# Fitting a helical minibinder to CutA

Let's begin with a glycine, a residue with no side chain to offer a partner. This one sits among valines and acidic residues near the C-terminus of our target, the divalent-cation tolerance protein CutA from Ferrimicrobium.

Here is the target: METHYCSEAFELITTTDDQVTSQRISDQLVQSRRTPCVKIYPGCLSRYFWNGSWHEAAEYVIVTLALAPDLEQLTAIIKSVHNYTNPEIVARQLKILSSDYADWIQATIVELGVDEHHD

And here is the starting binder, 79 residues long: SERRRELHARFRRLFDRLRARLRAQGNEELLRRLDPLEPRLEEAFAAAERGEPERVLYSRLVEIQHAFRDIRDRARAAQ

Predicted structure:
């Protein structure tokens, strides 16, 4: 696969227990003009081991599409508004099975970026 | 196509504005980073005009756009 003809696509994922924070993360990702879409999944039950015991929490899962060049900036944006000091921020590489969908991702990100206001 | 021509013009304006800003700042290092992006931009659109698939054009533009943003960010940090 020739990487200089196609940018690798990812799902960038973060979680929070706070609804307001989930909205702020989504708003900042949209305003960044670096992703064509953001999803908020309103409920999951997280079970995690911390400080010697198991805990559980209801969390929101925020998922956004990203191309490889934008991962660093999108991660920084999420960190800047996240209510956790050490949040889960992970990426999964995607095999895009629909060429029209892959084309849409690239074209949309290009269009969003070319009109970005600069100062 | 008309859409391709419009997109080319939008990228040209972005390049020209960034170059003008860097020239006004006297930032020769960032100008040396920016100037090679002009022939890359022109070749991306010329190749598409010669029949290279449009998906490849957008892939090249993603990379060029990332490079523009990196230069802009460095220019801001240098103020």
């Amino acid at each position: 696969m020739e990487t200089h003809y196609c940018s690798e696509a990812f799902e960038l994922i973060t979680t929070t227990d706070d609804q307001v924070t989930s909205q702020r993360i989504s708003d900042q990702l949209v305003q960044s003009r670096r992703t064509p879409c953001v999803k908020i999944y309103p409920g999951c039950l997280s079970r995690y081991f911390w400080n010697g015991s198991w805990h559980e929490a209801a969390e929101y899962v925020i998922v956004t599409l990203a191309l490889a060049p934008d991962l660093e900036q999108l991660t920084a944006i999420i960190k800047s508004v996240h209510n956790y000091t050490n949040p889960e921020i992970v990426a999964r590489q995607l095999k895009i099975l629909s060429s029209d969908y892959a084309d849409w991702i690239q074209a949309t990100i290009v269009e969003l970026g070319v009109d970005e206001h600069h100062d | 196509s008309e859409r391709r021509r419009e997109l080319h013009a939008r990228f040209r304006r972005l390049f020209d504005r960034l170059r003008a800003r860097l020239r006004a700042q006297g930032n020769e290092e960032l100008l040396r980073r920016l100037d090679p992006l002009e022939p890359r931009l022109e070749e991306a659109f010329a190749a598409a005009e010669r029949g290279e698939p449009e998906r490849v054009l957008y892939s090249r533009l993603v990379e060029i756009q990332h490079a523009f943003r990196d230069i802009r960010d460095r220019a801001r940090a240098a103020q």

Every structure and outcome that follows is computed, and none is measured in an assay. The binder meets the target through its first and third helices. We make each variant by mutating the best binder so far, which I'll call the template.

## Arginine 69 to aspartate, arginine 76 to glutamate

On helix 3, Arg69 forms salt bridges with the target's Asp70 and Glu116, hydrogen-bonds to its Arg33 backbone and rests against its Arg34. Binder Arg76 bonds to the backbone of target Asp119. This variant is predicted to bind less strongly.

Neither new acid finds a lasting partner, and binder Arg10 and Arg72 lose salt bridges too. Repulsion from the target's acids is plausible, but we can't apportion the blame.

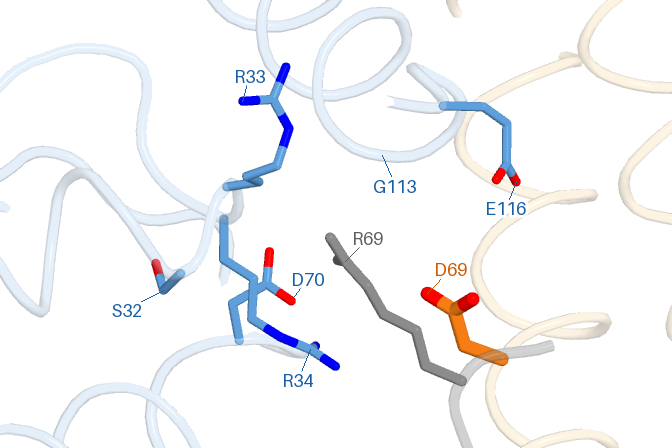
Arginine 69 to aspartate, with the old side chain gray, the new one orange, and target residues including Arg34, Asp70 and Glu116 blue. Dashes in these pictures mark polar contacts in a single prediction; the text goes by what most predictions agree on, which may be fewer bonds.

## Leucine 7 to isoleucine, arginine 69 to alanine

Leu7, on helix 1, leans on target Val110, while Arg69 holds the network we just met. Against the template, this variant's modelled binding is judged worse.

Ile7 only grazes the target's Val110, Glu111 and Val114, Ala69 hardly reaches its Arg34, and the binder shifts. Losing the arginine may be costly even without a charge reversal, though isoleucine could contribute.

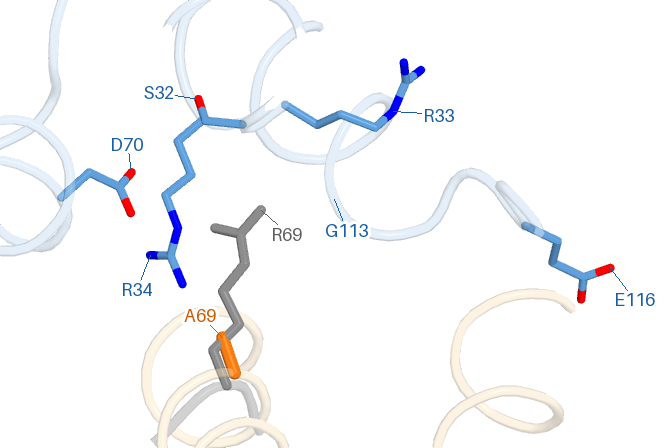
Arginine 69 to alanine, with target Arg33, Arg34, Asp70 and Glu116.

## Arginine 72 to tyrosine

Arg72, on helix 3, pairs with the target's Glu116 and bonds to its His118, but also sits near its positive Arg34. With tyrosine, predicted affinity shows no real departure from the template, which we keep.

The ring just brushes target His117. Perhaps losing an attraction and a repulsion together evens out.

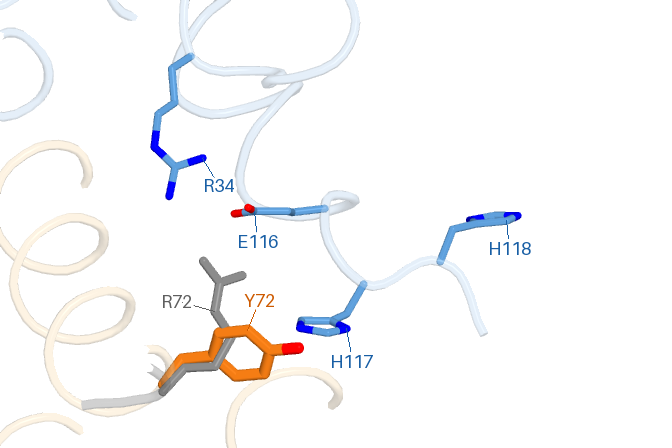
Arginine 72 to tyrosine, with target Arg34, Glu116, His117 and His118.

## Arginine 69 to glutamine

Now Arg69, the partner of target Asp70 and Glu116, changes alone. The glutamine variant is expected to bind less strongly.

Gln69 touches and hydrogen-bonds to target Arg34, but a neutral amide cannot form salt bridges, and ion pairs elsewhere rearrange. This position seems to need arginine's reach, its charge, or both.

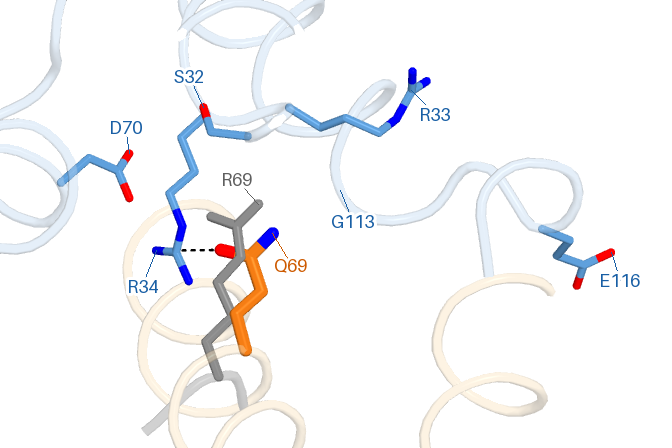
Arginine 69 to glutamine, with target Arg33, Arg34, Asp70 and Glu116.

## Alanine 20 to glutamate, glutamine 65 to alanine

Ala20, on helix 1, has no regular partner. Gln65, on helix 3, bonds to the target's Val110 backbone and covers our glycine, target Gly113. Set against the template, the variant's computed binding is worse.

Neither new residue holds a contact. I suspect the uncovered glycine, although the mutations aren't separated.

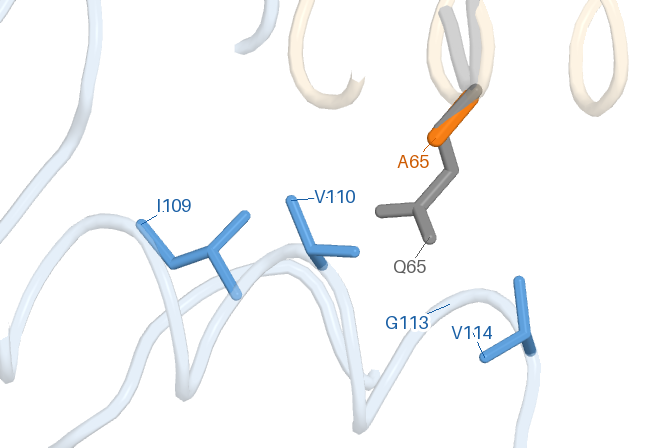
Glutamine 65 to alanine, with target Ile109, Val110, Gly113 and Val114.

## Histidine 66 to tyrosine

His66, on helix 3, rests on target Pro69 and bonds to its backbone. For tyrosine, the affinity prediction is an improvement, and this becomes our template.

Tyr66 spreads across the target's Leu67, Pro69 and Asp70, hydrogen-bonding to the last. The larger ring may supply the gain, but the whole binder also shifts, moving its Val62 from target Leu67 to target Gln106 and Val110.

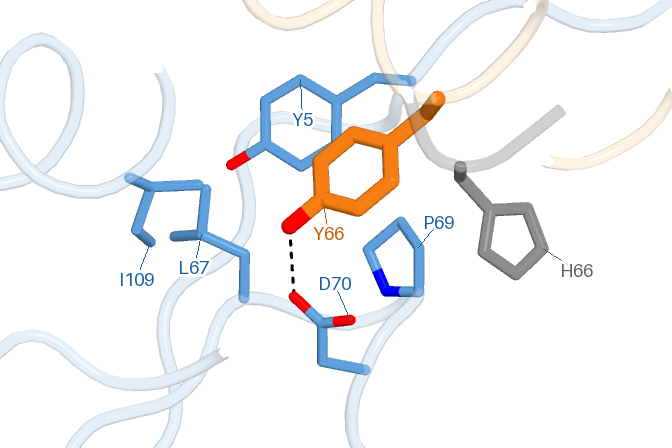
Histidine 66 to tyrosine, with target Leu67, Pro69 and Asp70.

## Glutamate 63 to arginine

Glu63, on helix 3, initially bonds to target Ser7 but has no stable partner in this template. The arginine variant is predicted to bind about as strongly, so glutamate stays.

Arg63 finds no partner either, which probably explains why reversing the charge matters so little.

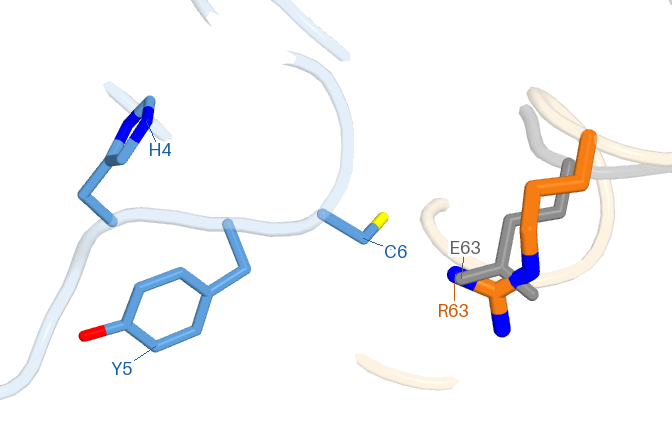
Glutamate 63 to arginine, with target His4, Tyr5 and Cys6.

## Arginine 72 to asparagine

Arg72 still pairs with the target's Glu116, close to its Arg34. We compare the asparagine variant with the template, and modelled binding is roughly equivalent. The template stands.

Asn72 lets go of the target, while binder Arg69 picks up target Glu116, possibly compensating.

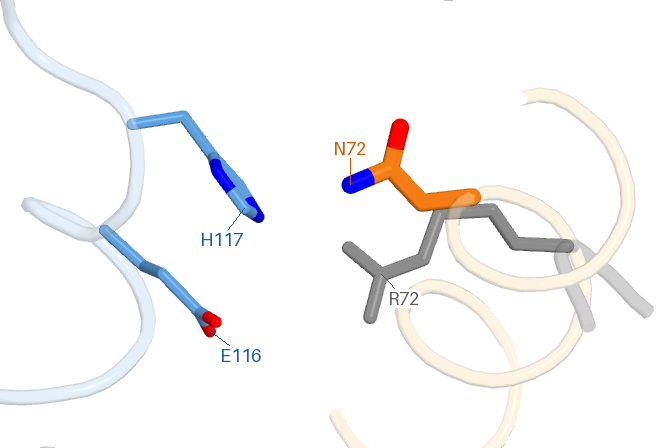
Arginine 72 to asparagine, with target Glu116 and His117.

## Glutamine 65 to alanine, tyrosine 66 to histidine

Here Gln65 bonds to the target backbone at Ile109 and Val114 and lies against its Val110 and Gly113. Tyr66 covers target Leu67, Pro69 and Asp70. Predicted affinity shows a steep decline from the template.

Ala65 keeps none of glutamine's contacts, while His66 retains target Pro69 and the Asp70 bond but loses Leu67. Shrinking two neighbors at once probably leaves too little contact mid-helix.

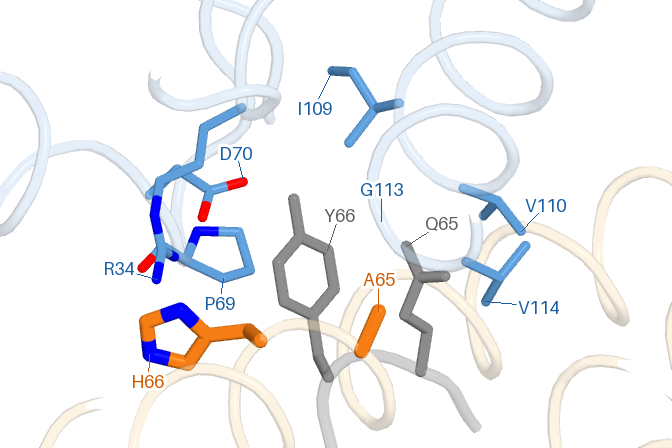
Glutamine 65 to alanine and tyrosine 66 to histidine, with target Pro69, Asp70, Val110 and Gly113.

## Valine 62 to alanine, glutamate 63 to arginine

Val62, on helix 3, touches target Gln106 and Val110, while Glu63 is free. This variant is expected to bind about as strongly, and we don't carry it forward.

Ala62 still meets target Gln106, and Arg63 skims target Cys6. New contacts from binder Arg10 and Tyr58 to target Glu111 may offset the smaller side chain.

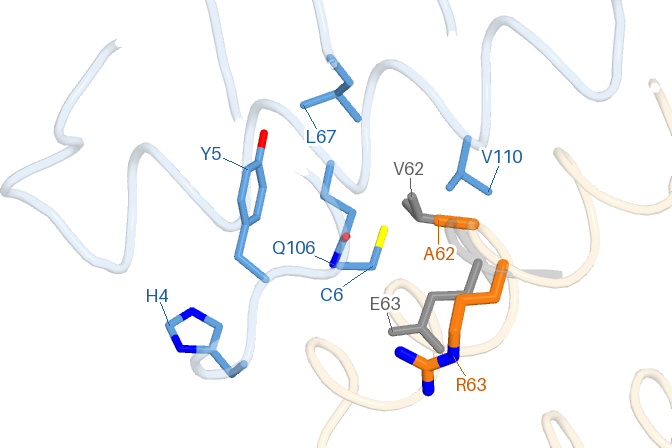
Valine 62 to alanine and glutamate 63 to arginine, with target Cys6, Gln106 and Val110.

## Tyrosine 66 to methionine

Recall that Tyr66 spans target Leu67, Pro69 and Asp70. Measured only in the model against the template, the methionine variant's binding is judged worse.

Met66 keeps just target Pro69. A flexible, greasy chain apparently cannot replace a ring that also donates a hydrogen bond to the aspartate.

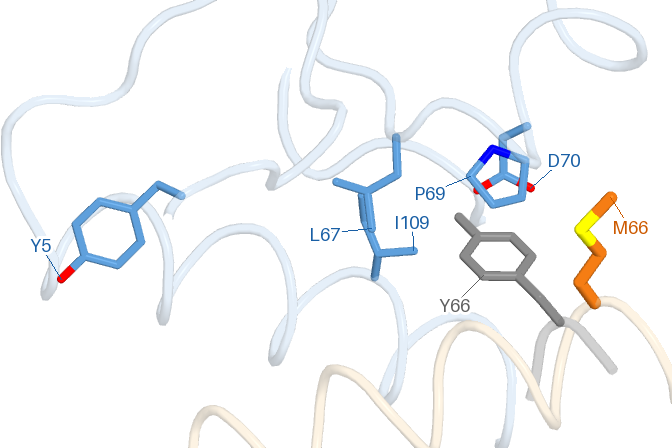
Tyrosine 66 to methionine, with target Leu67, Pro69 and Asp70.

## Glutamate 63 to threonine

We return to Glu63, which has no persistent contact. With threonine, computed affinity is essentially unchanged, and we keep the template.

Thr63 is just as unengaged. Negative, positive and neutral side chains fare alike, suggesting that this position contributes little.

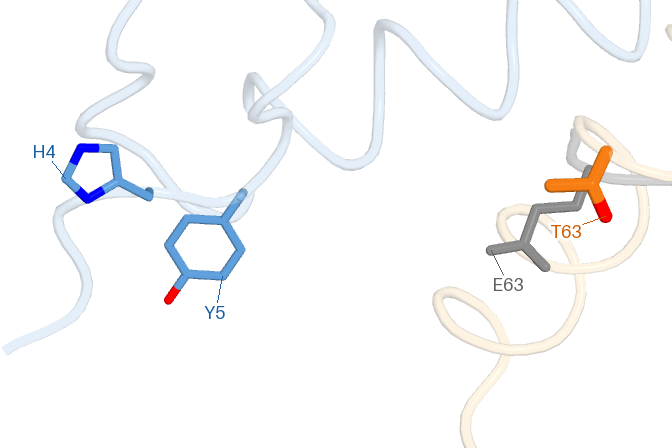
Glutamate 63 to threonine, with target His4 and Tyr5.

## Phenylalanine 11 to tyrosine, valine 62 to phenylalanine

Phe11, on helix 1, sits on target Val110 and Val114, and Val62 meets target Gln106 and Val110. This variant is predicted to bind less strongly.

Tyr11 keeps only target Val114. Phe62 reaches the target's Leu67, Pro69, Ile109 and Val110, while binder Tyr66 loses target Leu67 and Asp70. The new ring may crowd its neighbor, though the hydroxyl at 11 could also be responsible.

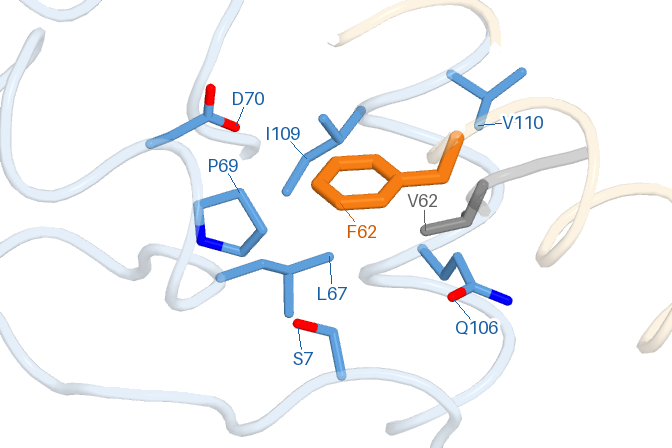
Valine 62 to phenylalanine, with target Leu67, Pro69, Ile109 and Val110.

## Glutamine 65 to valine

Gln65 lies over the target's Val110 and Gly113, bonding to the nearby backbone. Compared with the template, the valine variant's predicted binding is better, so Val65 joins Tyr66 in a new template.

Val65 gives up the hydrogen bonds and simply rests on target Gly113. Binder Val62 and Tyr66 now reach target Ile109, and binder Arg55 pairs with target Asp103. Glycine leaves the backbone exposed, and a compact nonpolar group may let the helices settle together there.

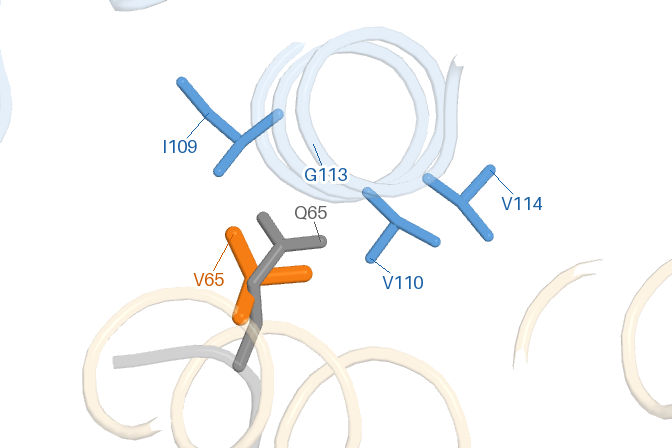
Glutamine 65 to valine, with target Ile109, Val110, Gly113 and Val114.

## Tyrosine 66 to histidine, phenylalanine 68 to histidine

Tyr66 now contacts target Leu67, Pro69, Asp70 and Ile109, while Phe68, on the same helix, has no lasting target contact. The affinity prediction is an improvement, and both mutations enter the template.

His66 keeps target Leu67, Pro69 and the Asp70 bond, and His68 stays unengaged. These contacts don't explain the gain. Since tyrosine outperforms histidine in the starting design, either Val65 may alter that preference or His68 may help indirectly.

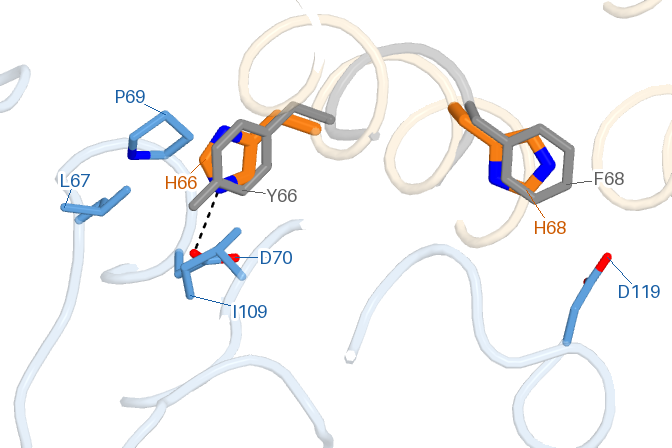
Tyrosine 66 to histidine and phenylalanine 68 to histidine, with target Leu67, Pro69, Asp70 and Asp119.

## Phenylalanine 11 to tyrosine

This time Phe11, lying across target Val110 and Val114, changes alone. The tyrosine variant is expected to bind far less strongly.

Tyr11 touches both valines and even adds a bond to the target's Val110 backbone, while binder Tyr58 loses target Gln106. Perhaps placing a hydroxyl in this nonpolar patch costs more than the bond repays.

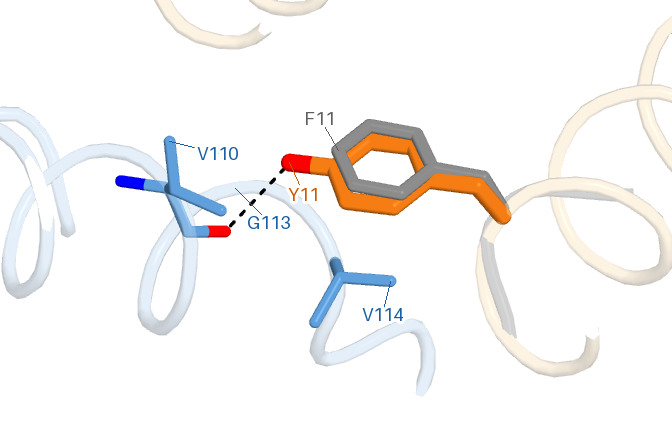
Phenylalanine 11 to tyrosine, with target Val110, Gly113 and Val114.

## Tyrosine 58 to methionine

Tyr58, early in helix 3, lies along target Gln106, Ala107 and Val110. Beside the template, the methionine variant's modelled binding is judged about equal, and tyrosine stays.

Met58 touches only target Val110, so that may be the contact that counts here.

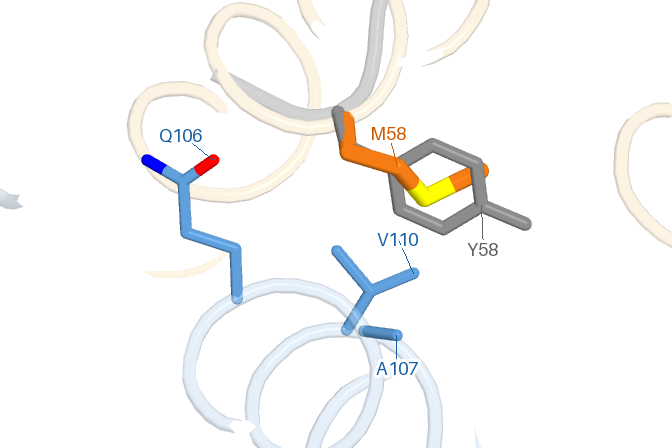
Tyrosine 58 to methionine, with target Gln106, Ala107 and Val110.

## Valine 65 to glutamine

Val65 sits on target Gly113, and this mutation restores the starting residue. Computed affinity declines sharply from the template.

Gln65 touches the glycine and bonds to the target's Val110 backbone. However, binder Val62 loses target Gln106 and Ile109, and binder His66 loses target Leu67. The longer side chain seems to gain its hydrogen bond at the expense of its neighbors' fit.

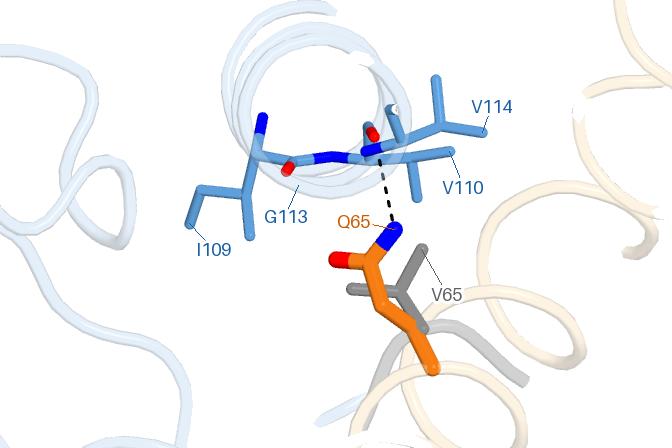
Valine 65 to glutamine, with target Ile109, Val110, Gly113 and Val114.

## Phenylalanine 11 to leucine

In the template, Phe11 spans target Val110 and Val114. The leucine variant is predicted to bind much less strongly.

Leu11 reaches only target Val114. Being hydrophobic is apparently insufficient, and covering both valines probably takes the ring's breadth.

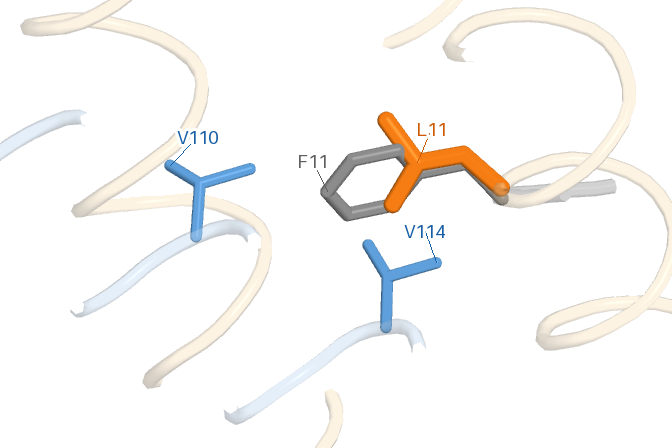
Phenylalanine 11 to leucine, with target Val110 and Val114.

## What CutA wants from a binder

Our best design carries glutamine 65 to valine and phenylalanine 68 to histidine, with position 66 back at its original histidine. Its predicted binding is far better than the starting design's, and its interface is modelled with confidence.

Here is its sequence: SERRRELHARFRRLFDRLRARLRAQGNEELLRRLDPLEPRLEEAFAAAERGEPERVLYSRLVEIVHAHRDIRDRARAAQ

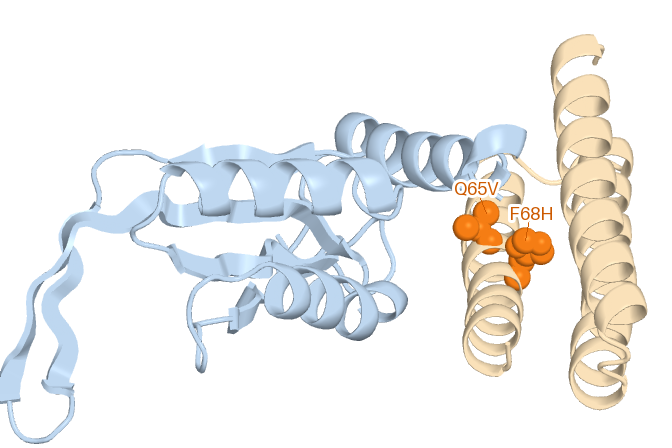
The final complex, with the target pale blue, the binder pale orange, and side chains that differ from the start as orange spheres.

The predictions favor a close nonpolar fit around the target's Val110, Gly113 and Val114: phenylalanine at binder position 11 across the valines, and valine at 65 over the glycine. At binder position 66 they favor a ring, histidine or tyrosine depending on context, that covers target Leu67 and Pro69 and bonds to target Asp70. They also favor keeping binder Arg69, which ends up against the target's Arg34, bonded to its backbone at Arg33 and Leu112.

Binder positions 58, 63 and 72 tolerate the replacements we try, and the contribution of His68 alone is unresolved. The predictions argue against tyrosine or leucine at 11, glutamine at 65, methionine at 66 and glutamine at 69. On evidence from paired mutations only, they also discourage alanine at 65, alanine or aspartate at 69, and a bulky ring at 62. Around the target's glycine, they favor well-fitted nonpolar side chains over extra hydrogen bonds.